The target is a ribosomal L7Ae/L30e/S12e/Gadd45 family protein from Eubacteriales.

Target sequence: MDNRLLSLLGIARRAGKLCLGSDAVQETALKGGCPLILFASDLSPRTARTVLAAAAKGNVETATLRENMDEIGCAIGKRTGVIAVNDKGFAKKLLALNAED

Starting nanobody, numbered sequentially along its chain: QVQLVESGGGLVQAGDSLRLSCAASGRTSFLLITAWFRQAPGKEREFVAAIVLLDGSTYYADSVRGRFTISKDNAKNTVNLRMNSLKSEDTAIYYCAAITTGPLSGLVEPESYKYWGQGTQVTVSS

The two are predicted to dock like this:
């Protein structure tokens, strides 16, 4: 089964439009924000709370993916539970794909 | 395709407790916030309580704070609203709602929610 969201995420990674990992994403959210922060479905509640606090302070939109950290890792080459999308175009498309059934 | 079904409504007396449940089915792993709203006859739908599913954070309208508790049950895939010390002013249709995206500042706005249940009636008599 093709996963259009993970494919697009891979393209965004190669385009240099992703910031990966809890610490880096929190810094991005606090220093000017970004269009979108994505969470893996299996992200720990403690990490989620910390990143959500930074996203709220930066007024950054968030979404939780259906995919877990392992699936994300296979798609983008690095296992992570937290991704900032630093491009409005990719963010809009990723949100649309995540909303599809 | 997320489906939400409320249960637990009914007729009770003032001072009683009642527990509402919201069962979610379909692709629920992408839901960010589940909330309860209510609508009394002739009034606008108003925010009651919300839970952020990822970290368990909860939020309450001032009118219910201290009396109502929202919680999640991961085993049953439900979000519950325990309503204590019910008042006649709590009489309304209670709706479960859910969203997948958005800043947390939008959690009190009905317009932010994509998925809605059909509602369950709660009637509190004096």
């Amino acid at each position: 089964m093709d996963n259009r969201l993970l494919s697009l995420l891979g393209i965004a990674r190669r385009a240099g439009k992703l910031c990966l990992g809890s610490d880096a994403v929190q810094e991005t959210a606090l220093k000017g924000g970004c269009p979108l922060i994505l969470f893996a479905s299996d992200l720990s509640p403690r990490t989620a709370r910390t990143v959500l606090a930074a996203a709220a302070k930066g007024n950054v939109e968030t979404a939780t993916l259906r995919e877990n950290m392992d699936e994300i890792g296979c798609a983008i080459g690095k296992r992570t539970g937290v991704i900032a999308v630093n491009d409005k175009g990719f963010a809009k498309k990723l949100l649309a794909l995540n909303a599809e059934d | 395709q997320v489906q939400l079904v409320e249960s637990g409504g009914g007729l009770v007396q003032a001072g009683d407790s009642l527990r509402l449940s919201c069962a979610a089915s379909g692709r629920t792993s992408f839901l960010l916030i589940t909330a309860w709203f209510r609508q009394a006859p002739g009034k606008e739908r108003e925010f009651v309580a919300a839970i952020v599913l990822l970290d368990g954070s909860t939020y309450y309208a001032d009118s219910v704070r201290g009396r109502f508790t929202i919680s999640k049950d991961n085993a049953k895939n439900t979000v519950n609203l325990r309503m204590n010390s019910l008042k006649s002013e709590d009489t309304a249709i209670y709706y479960c709602a859910a969203i997948t995206t958005g800043p947390l500042s939008g959690l009190v706005e009905p317009e932010s929610y994509k998925y809605w249940g059909q509602g369950t009636q709660v009637t509190v008599s004096s």

Every structure and binding effect described here is a computational prediction, not a measurement.

## Mutant 1: position 55

The starting nanobody has no reliable pose on the target. What does Asp55→Ala do in its CDR2?

Result: A large predicted gain, and this becomes the parent sequence. Ala55 rests against target Ala48 and Arg49, and its backbone hydrogen-bonds to Arg49. A small nonpolar group probably suits this helix face better than a carboxylate, which is costly to bury.

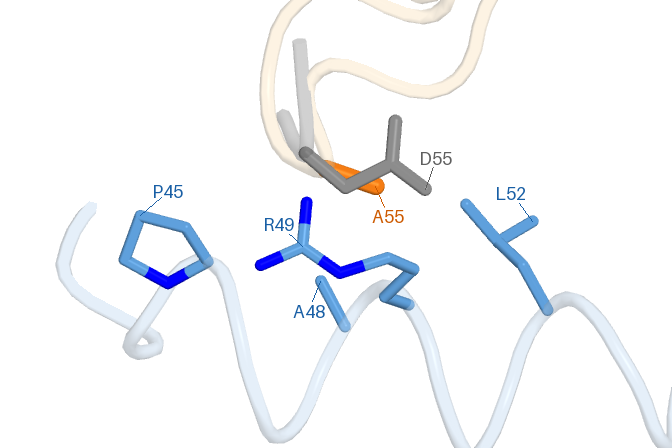
Asp55→Ala near target Ala48 and Arg49, with the old side chain gray, the new one orange and target residues blue. These views use one predicted model apiece and draw its polar contacts as dashes; only those that persist from model to model count as bonds in the text.

## Mutant 2: position 102

Binder Gly102, in CDR3, pairs backbone to backbone with Thr62 on a target strand. How does Gly102→Lys fare?

Result: The change is computed to be unfavorable. The pairing survives and new contacts appear elsewhere, but binder Thr101 loses hydrogen bonds to target Glu61 and Thr62. A long side chain may unsettle the loop.

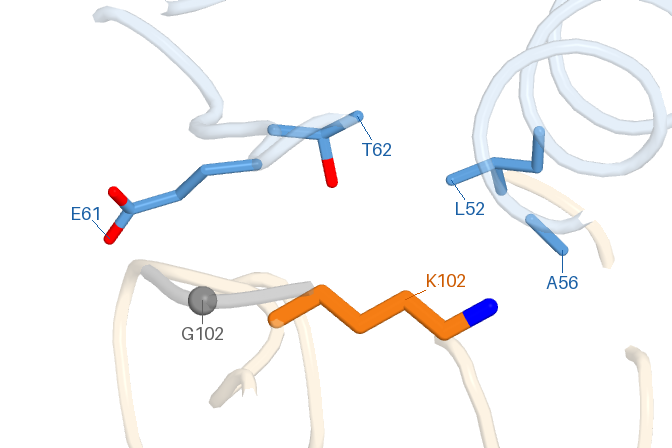
Gly102→Lys beside target Glu61 and Thr62.

## Mutant 3: positions 54 and 105

Binder Leu54 sits against target Phe39, Leu43 and Ala48, while Ser105 hydrogen-bonds to target Asn59. What happens with Leu54→Asp/Ser105→Arg?

Result: The predicted loss is large, and no reliable pose remains. Putting a charge on that hydrophobic patch is a likely cause, although Arg105 may contribute.

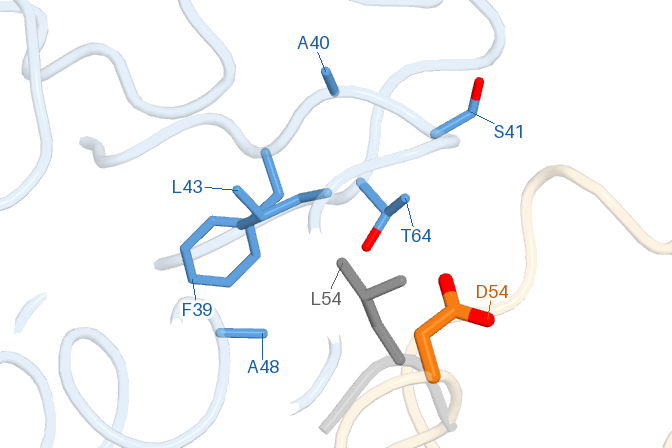
Leu54→Asp, laid onto the parent's pose, near target Phe39, Leu43 and Ala48.

## Mutant 4: position 30

In CDR1, binder Phe30 leans on target Arg66. What is the effect of Phe30→Asn?

Result: A predicted gain, carried forward. Asn30 keeps the Arg66 contact and hydrogen-bonds to the backbone of target Asn98, while binder Arg27 reaches target Asp101. This polar spot seems to prefer an amide to a ring that cannot make that bond.

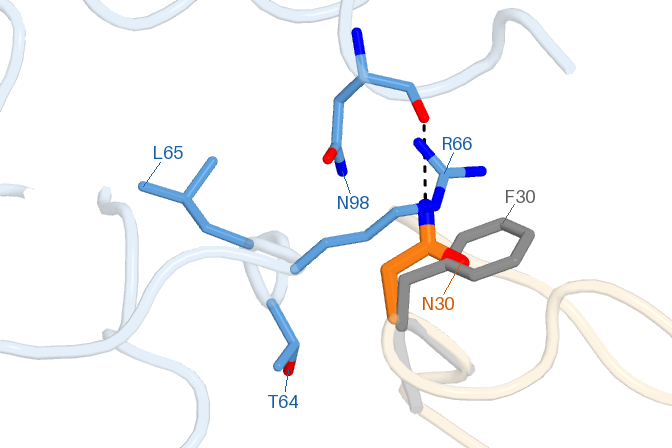
Phe30→Asn near target Arg66 and Asn98.

## Mutant 5: positions 54 and 103

Binder Leu54 covers the Phe39 patch, and Pro103 touches target Asn59 and Glu61. How does Leu54→Ile/Pro103→Leu compare?

Result: The pair is computed to be favorable and joins the parent sequence. Both positions keep their partners, with Ile54 adding target Ser41 and Leu103 adding target Val60. Closer packing at either site could be responsible.

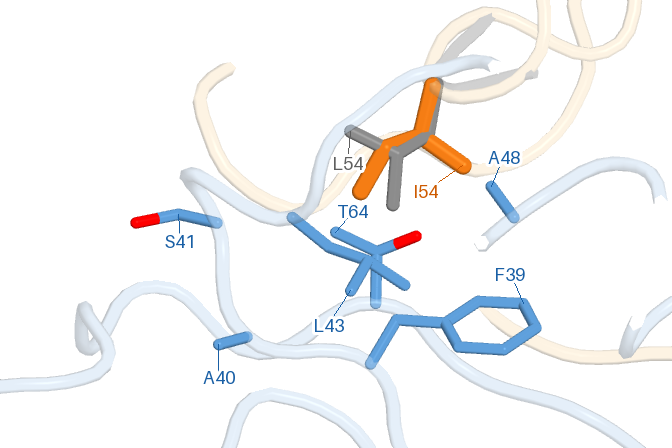
Leu54→Ile among target Phe39, Ser41, Leu43 and Ala48.

## Mutant 6: positions 57 and 102

Binder Ser57 grazes target Arg49, and Gly102 bonds to target Thr62. What comes of Ser57→Arg/Gly102→Leu?

Result: This mutant shows a predicted loss. Arg57 finds no lasting partner. Leu102 retains the Thr62 bonds, but binder Leu103 and Leu104 lose contact with target Glu61 and Leu52, respectively. Added bulk may shift CDR3, though the two effects cannot be separated.

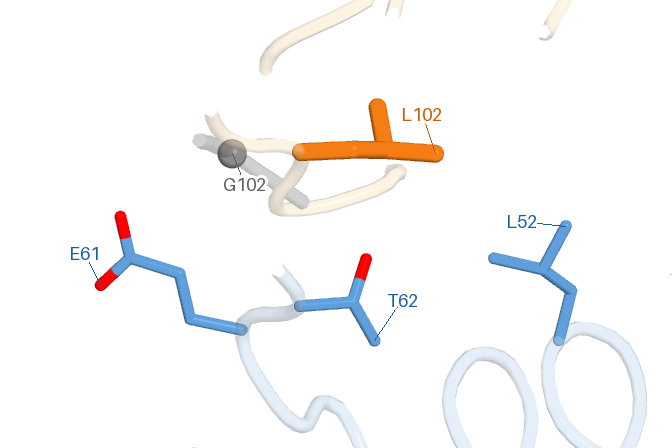
Gly102→Leu near target Leu52, Glu61 and Thr62.

## Mutant 7: position 32

Binder Leu32, in CDR1, makes only light contact with target Phe39, Thr62 and Thr64. What does Leu32→Val do?

Result: It is computed to be strongly unfavorable. Val32 touches target Ala63, but binder Asn30 loses contacts with target Leu65 and Asn98, and binder Val52 leaves target Leu52. Leucine's shape may help position the surrounding loops.

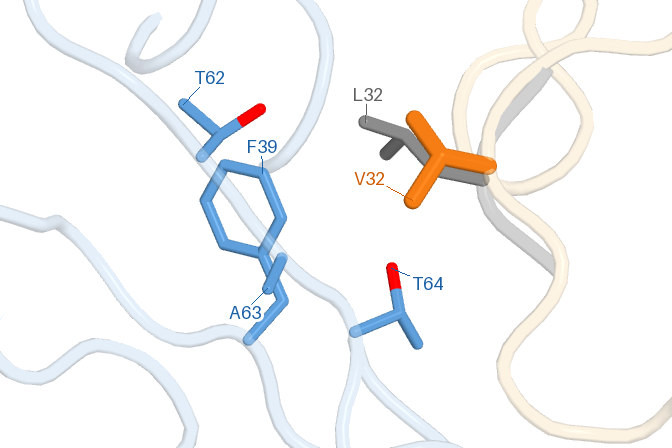
Leu32→Val near target Phe39, Thr62, Ala63 and Thr64.

## Mutant 8: positions 102 and 105

Binder Gly102 pairs with target Thr62, and Ser105 now just brushes target Asn59. How does Gly102→Ala/Ser105→Gly fare?

Result: Predicted binding is essentially unchanged, so the parent sequence stays. Ala102 preserves the backbone pairing, while Gly105 has no regular contact. A methyl group seems tolerable at 102, and the serine appears to add little.

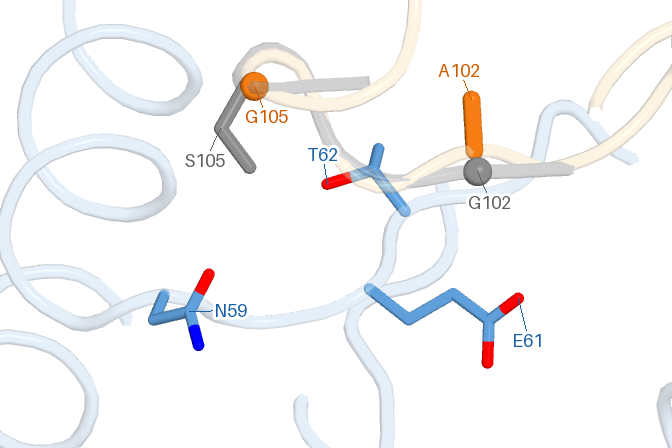
Gly102→Ala/Ser105→Gly beside target Asn59, Glu61 and Thr62.

## Mutant 9: position 100

In CDR3, binder Thr100 lightly touches target Thr62, Ala63 and Thr64. What about Thr100→Gln?

Result: The change is computed to be neutral and is not kept. Gln100 also reaches target Arg66, Asn98 and Ala99, but probably too loosely to matter.

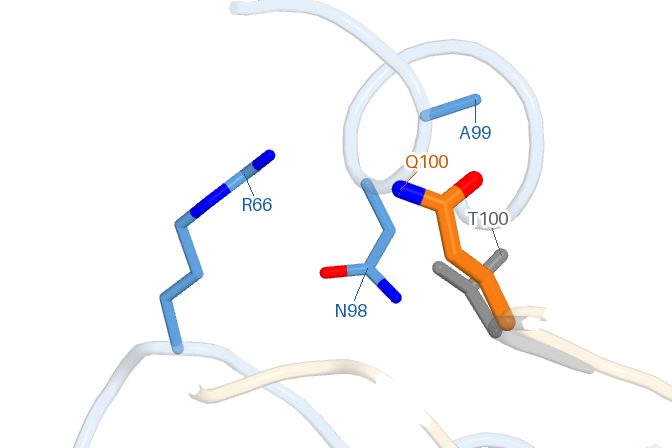
Thr100→Gln near target Arg66, Asn98 and Ala99.

## Mutant 10: position 102

Binder Gly102 holds target Thr62 through its backbone alone. What is the effect of Gly102→Tyr?

Result: A predicted loss. Tyr102 keeps the pairing and meets target Leu52, but another hydrogen bond to Thr62 goes, as does binder Thr101's contact with target Ala63. The ring's packing apparently fails to repay the rearrangement.

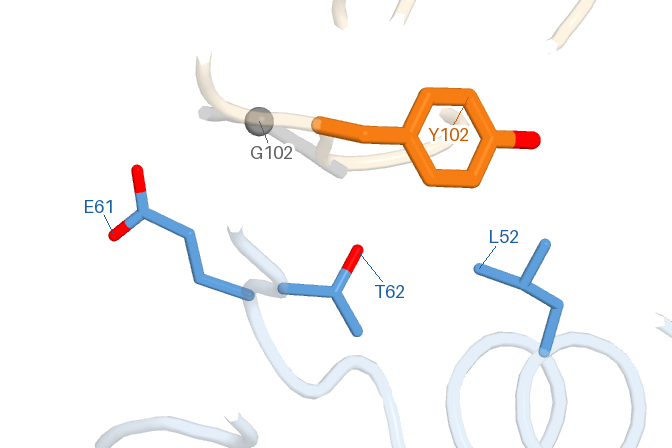
Gly102→Tyr near target Leu52, Glu61 and Thr62.

## Mutant 11: position 27

Binder Arg27, in CDR1, lies against the like-charged target Arg66 and hydrogen-bonds to the backbone of target Asp101. What does Arg27→Thr do?

Result: There is no clear predicted gain or loss, and Arg27 stays. Thr27 touches only Arg66. Relief from repulsion may offset the lost Asp101 contacts.

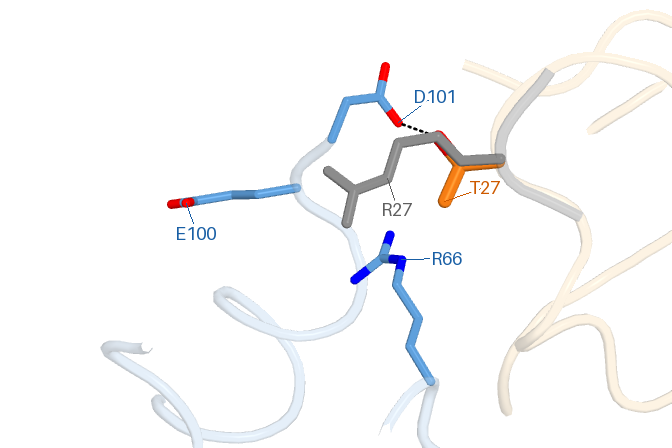
Arg27→Thr near target Arg66, Glu100 and Asp101.

## Mutant 12: positions 32 and 102

Binder Leu32 skims target Phe39, Thr62 and Thr64, and Gly102 pairs with Thr62. How does Leu32→Ser/Gly102→Asn compare?

Result: Together they are computed to be unfavorable. Ser32 hydrogen-bonds to Thr64 and Asn102 to Thr62, but binder Thr101 gives up contacts with target Thr62, Ala63 and Leu95. The new bonds may not make up for a disturbed fit along the strand.

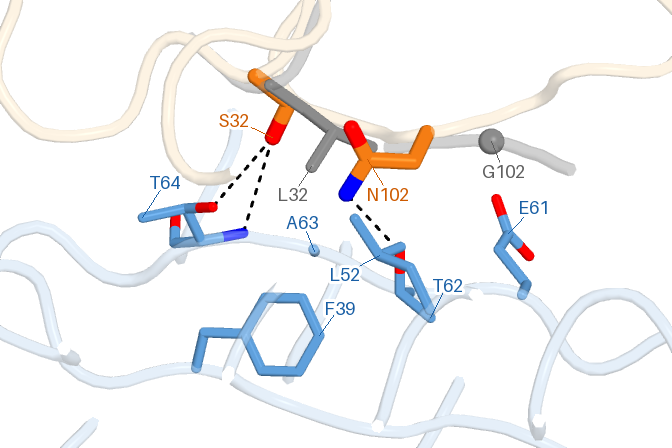
Leu32→Ser/Gly102→Asn near target Phe39, Leu52, Thr62 and Thr64.

## Mutant 13: position 55

Binder Ala55 rests on target Ala48 and Arg49. What happens with Ala55→Val?

Result: The change brings a predicted loss. Val55 keeps those contacts and adds target Leu52, but binder Val52 loses its own contact with that leucine. The branched side chain may be too bulky to sit well against the helix.

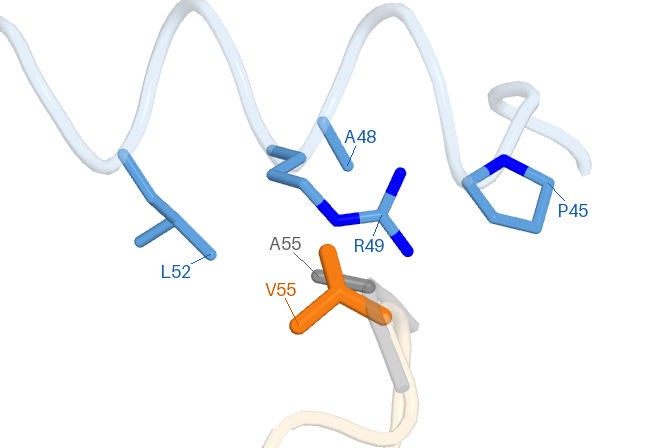
Ala55→Val near target Ala48, Arg49 and Leu52.

## Mutant 14: positions 27 and 54

Binder Arg27 touches target Arg66 and Asp101, while Ile54 covers target Phe39, Ser41, Leu43 and Ala48. What comes of Arg27→Ile/Ile54→Arg?

Result: A large predicted loss, leaving no dependable pose. Since Arg27 was replaceable by threonine, suspicion falls on Arg54, which like Asp54 brings a charge to a hydrophobic patch.

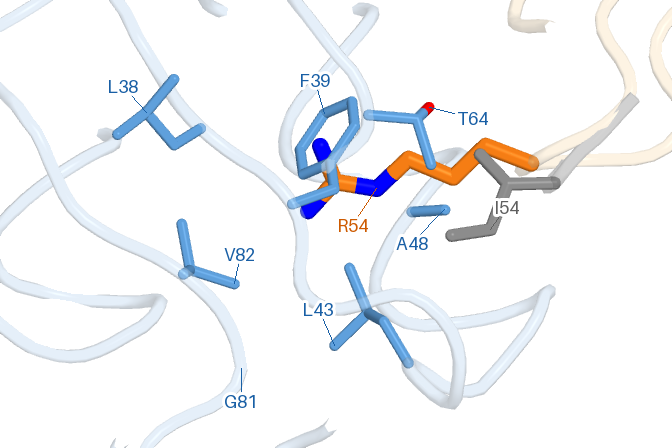
Ile54→Arg, laid onto the parent's pose, near target Phe39, Leu43 and Ala48.

## Mutant 15: positions 57 and 102

Binder Ser57 is in faint contact with target Arg49, and Gly102 bonds to target Thr62. How does Ser57→Thr/Gly102→Lys fare?

Result: This mutant is computed to be strongly unfavorable. Thr57 still only grazes Arg49, and Lys102 keeps the pairing. However, binder Leu103 leaves target Asn59, and binder Leu104 leaves target Leu52 and Ala56. Lys102 was unfavorable alone, making it the likelier cause.

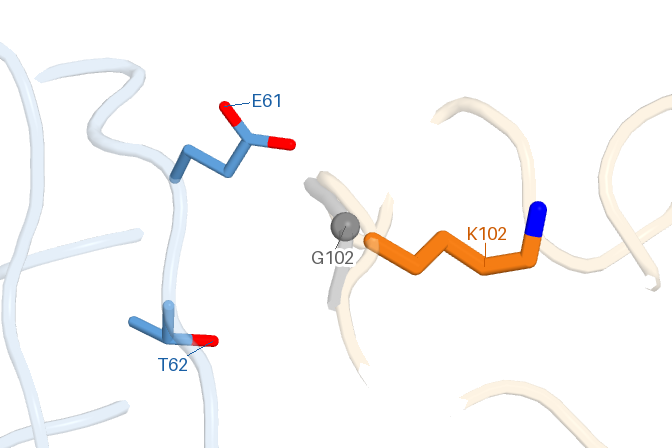
Gly102→Lys next to target Glu61 and Thr62.

## Mutant 16: positions 101 and 103

Binder Thr101 hydrogen-bonds to target Glu61 and Thr62 and touches Ala63 and Leu95. Binder Leu103 lies over target Asn59, Val60 and Glu61. What does Thr101→Ser/Leu103→Lys do?

Result: A predicted gain makes this the parent sequence. Ser101 retains Glu61 and Ala63, Lys103 touches only Glu61, and binder Leu32 settles onto target Phe39 and Thr62. Lysine may complement the glutamate's charge, though no salt bridge is seen and neither change was tried alone.

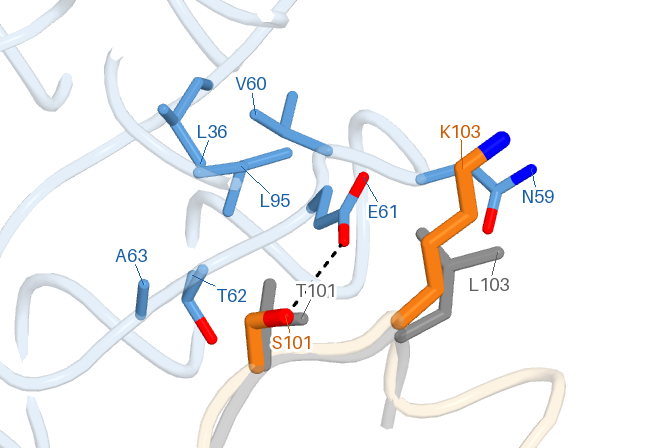
Thr101→Ser/Leu103→Lys near target Asn59, Glu61, Thr62 and Ala63.

## Mutant 17: positions 32 and 102

Binder Leu32 now rests on target Phe39 and Thr62, and Gly102 still pairs with Thr62. What is the effect of Leu32→Gln/Gly102→Arg?

Result: The outcome is a predicted loss. Gln32 hydrogen-bonds to target Thr62 and Thr64, and Arg102 keeps the pairing. But binder Thr100 loses its backbone bond to Thr64, and binder Asn30 loses contacts with target Leu65 and Asn98. Either change could be displacing the loops.

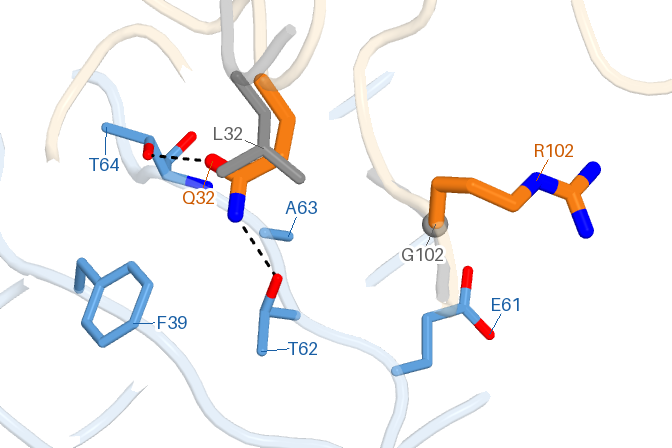
Leu32→Gln/Gly102→Arg near target Phe39, Thr62 and Thr64.

## What this target wants

The best design is mutant 16, which carries Phe30→Asn/Leu54→Ile/Asp55→Ala/Thr101→Ser/Pro103→Lys. It has a confidently modelled interface and a large predicted gain over the start.

Final sequence: QVQLVESGGGLVQAGDSLRLSCAASGRTSNLLITAWFRQAPGKEREFVAAIVLIAGSTYYADSVRGRFTISKDNAKNTVNLRMNSLKSEDTAIYYCAAITSGKLSGLVEPESYKYWGQGTQVTVSS

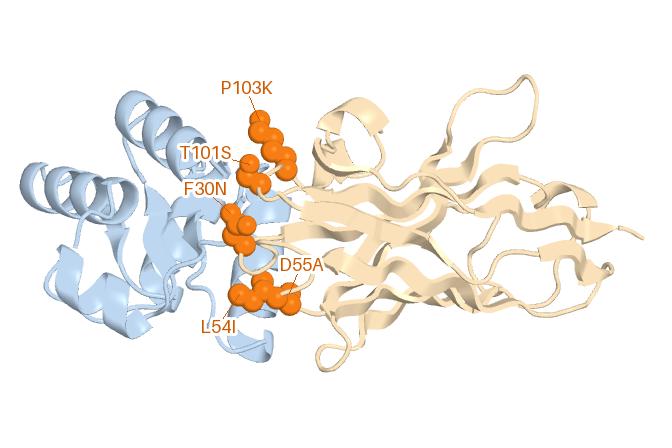
The final complex, with the target pale blue, the binder pale orange and side chains that differ from the start as orange spheres.

The predictions favor a CDR3 that runs along the target's strand, with binder Thr100 and Gly102 pairing with the backbones of target Thr64 and Thr62. Position 102 does best as glycine, with alanine apparently tolerated. Next to it, Ser101 and Lys103 together suit target Glu61, while Leu104 covers target Leu52 and Ala56.

In CDR2, they favor isoleucine or leucine at 54 for the target's Phe39, Leu43 and Ala48 patch, and a small alanine at 55 against the helix. In CDR1, they favor a hydrogen-bonding asparagine at 30 near target Asn98, and leucine at 32 against target Phe39 and Thr62.

The predictions argue against charge at binder position 54, aspartate or valine at 55, anything larger than alanine at 102, and replacing Leu32. Extra contacts are a poor guide on this target, since several mutants gain them at the changed residue, lose others nearby and end in a predicted loss.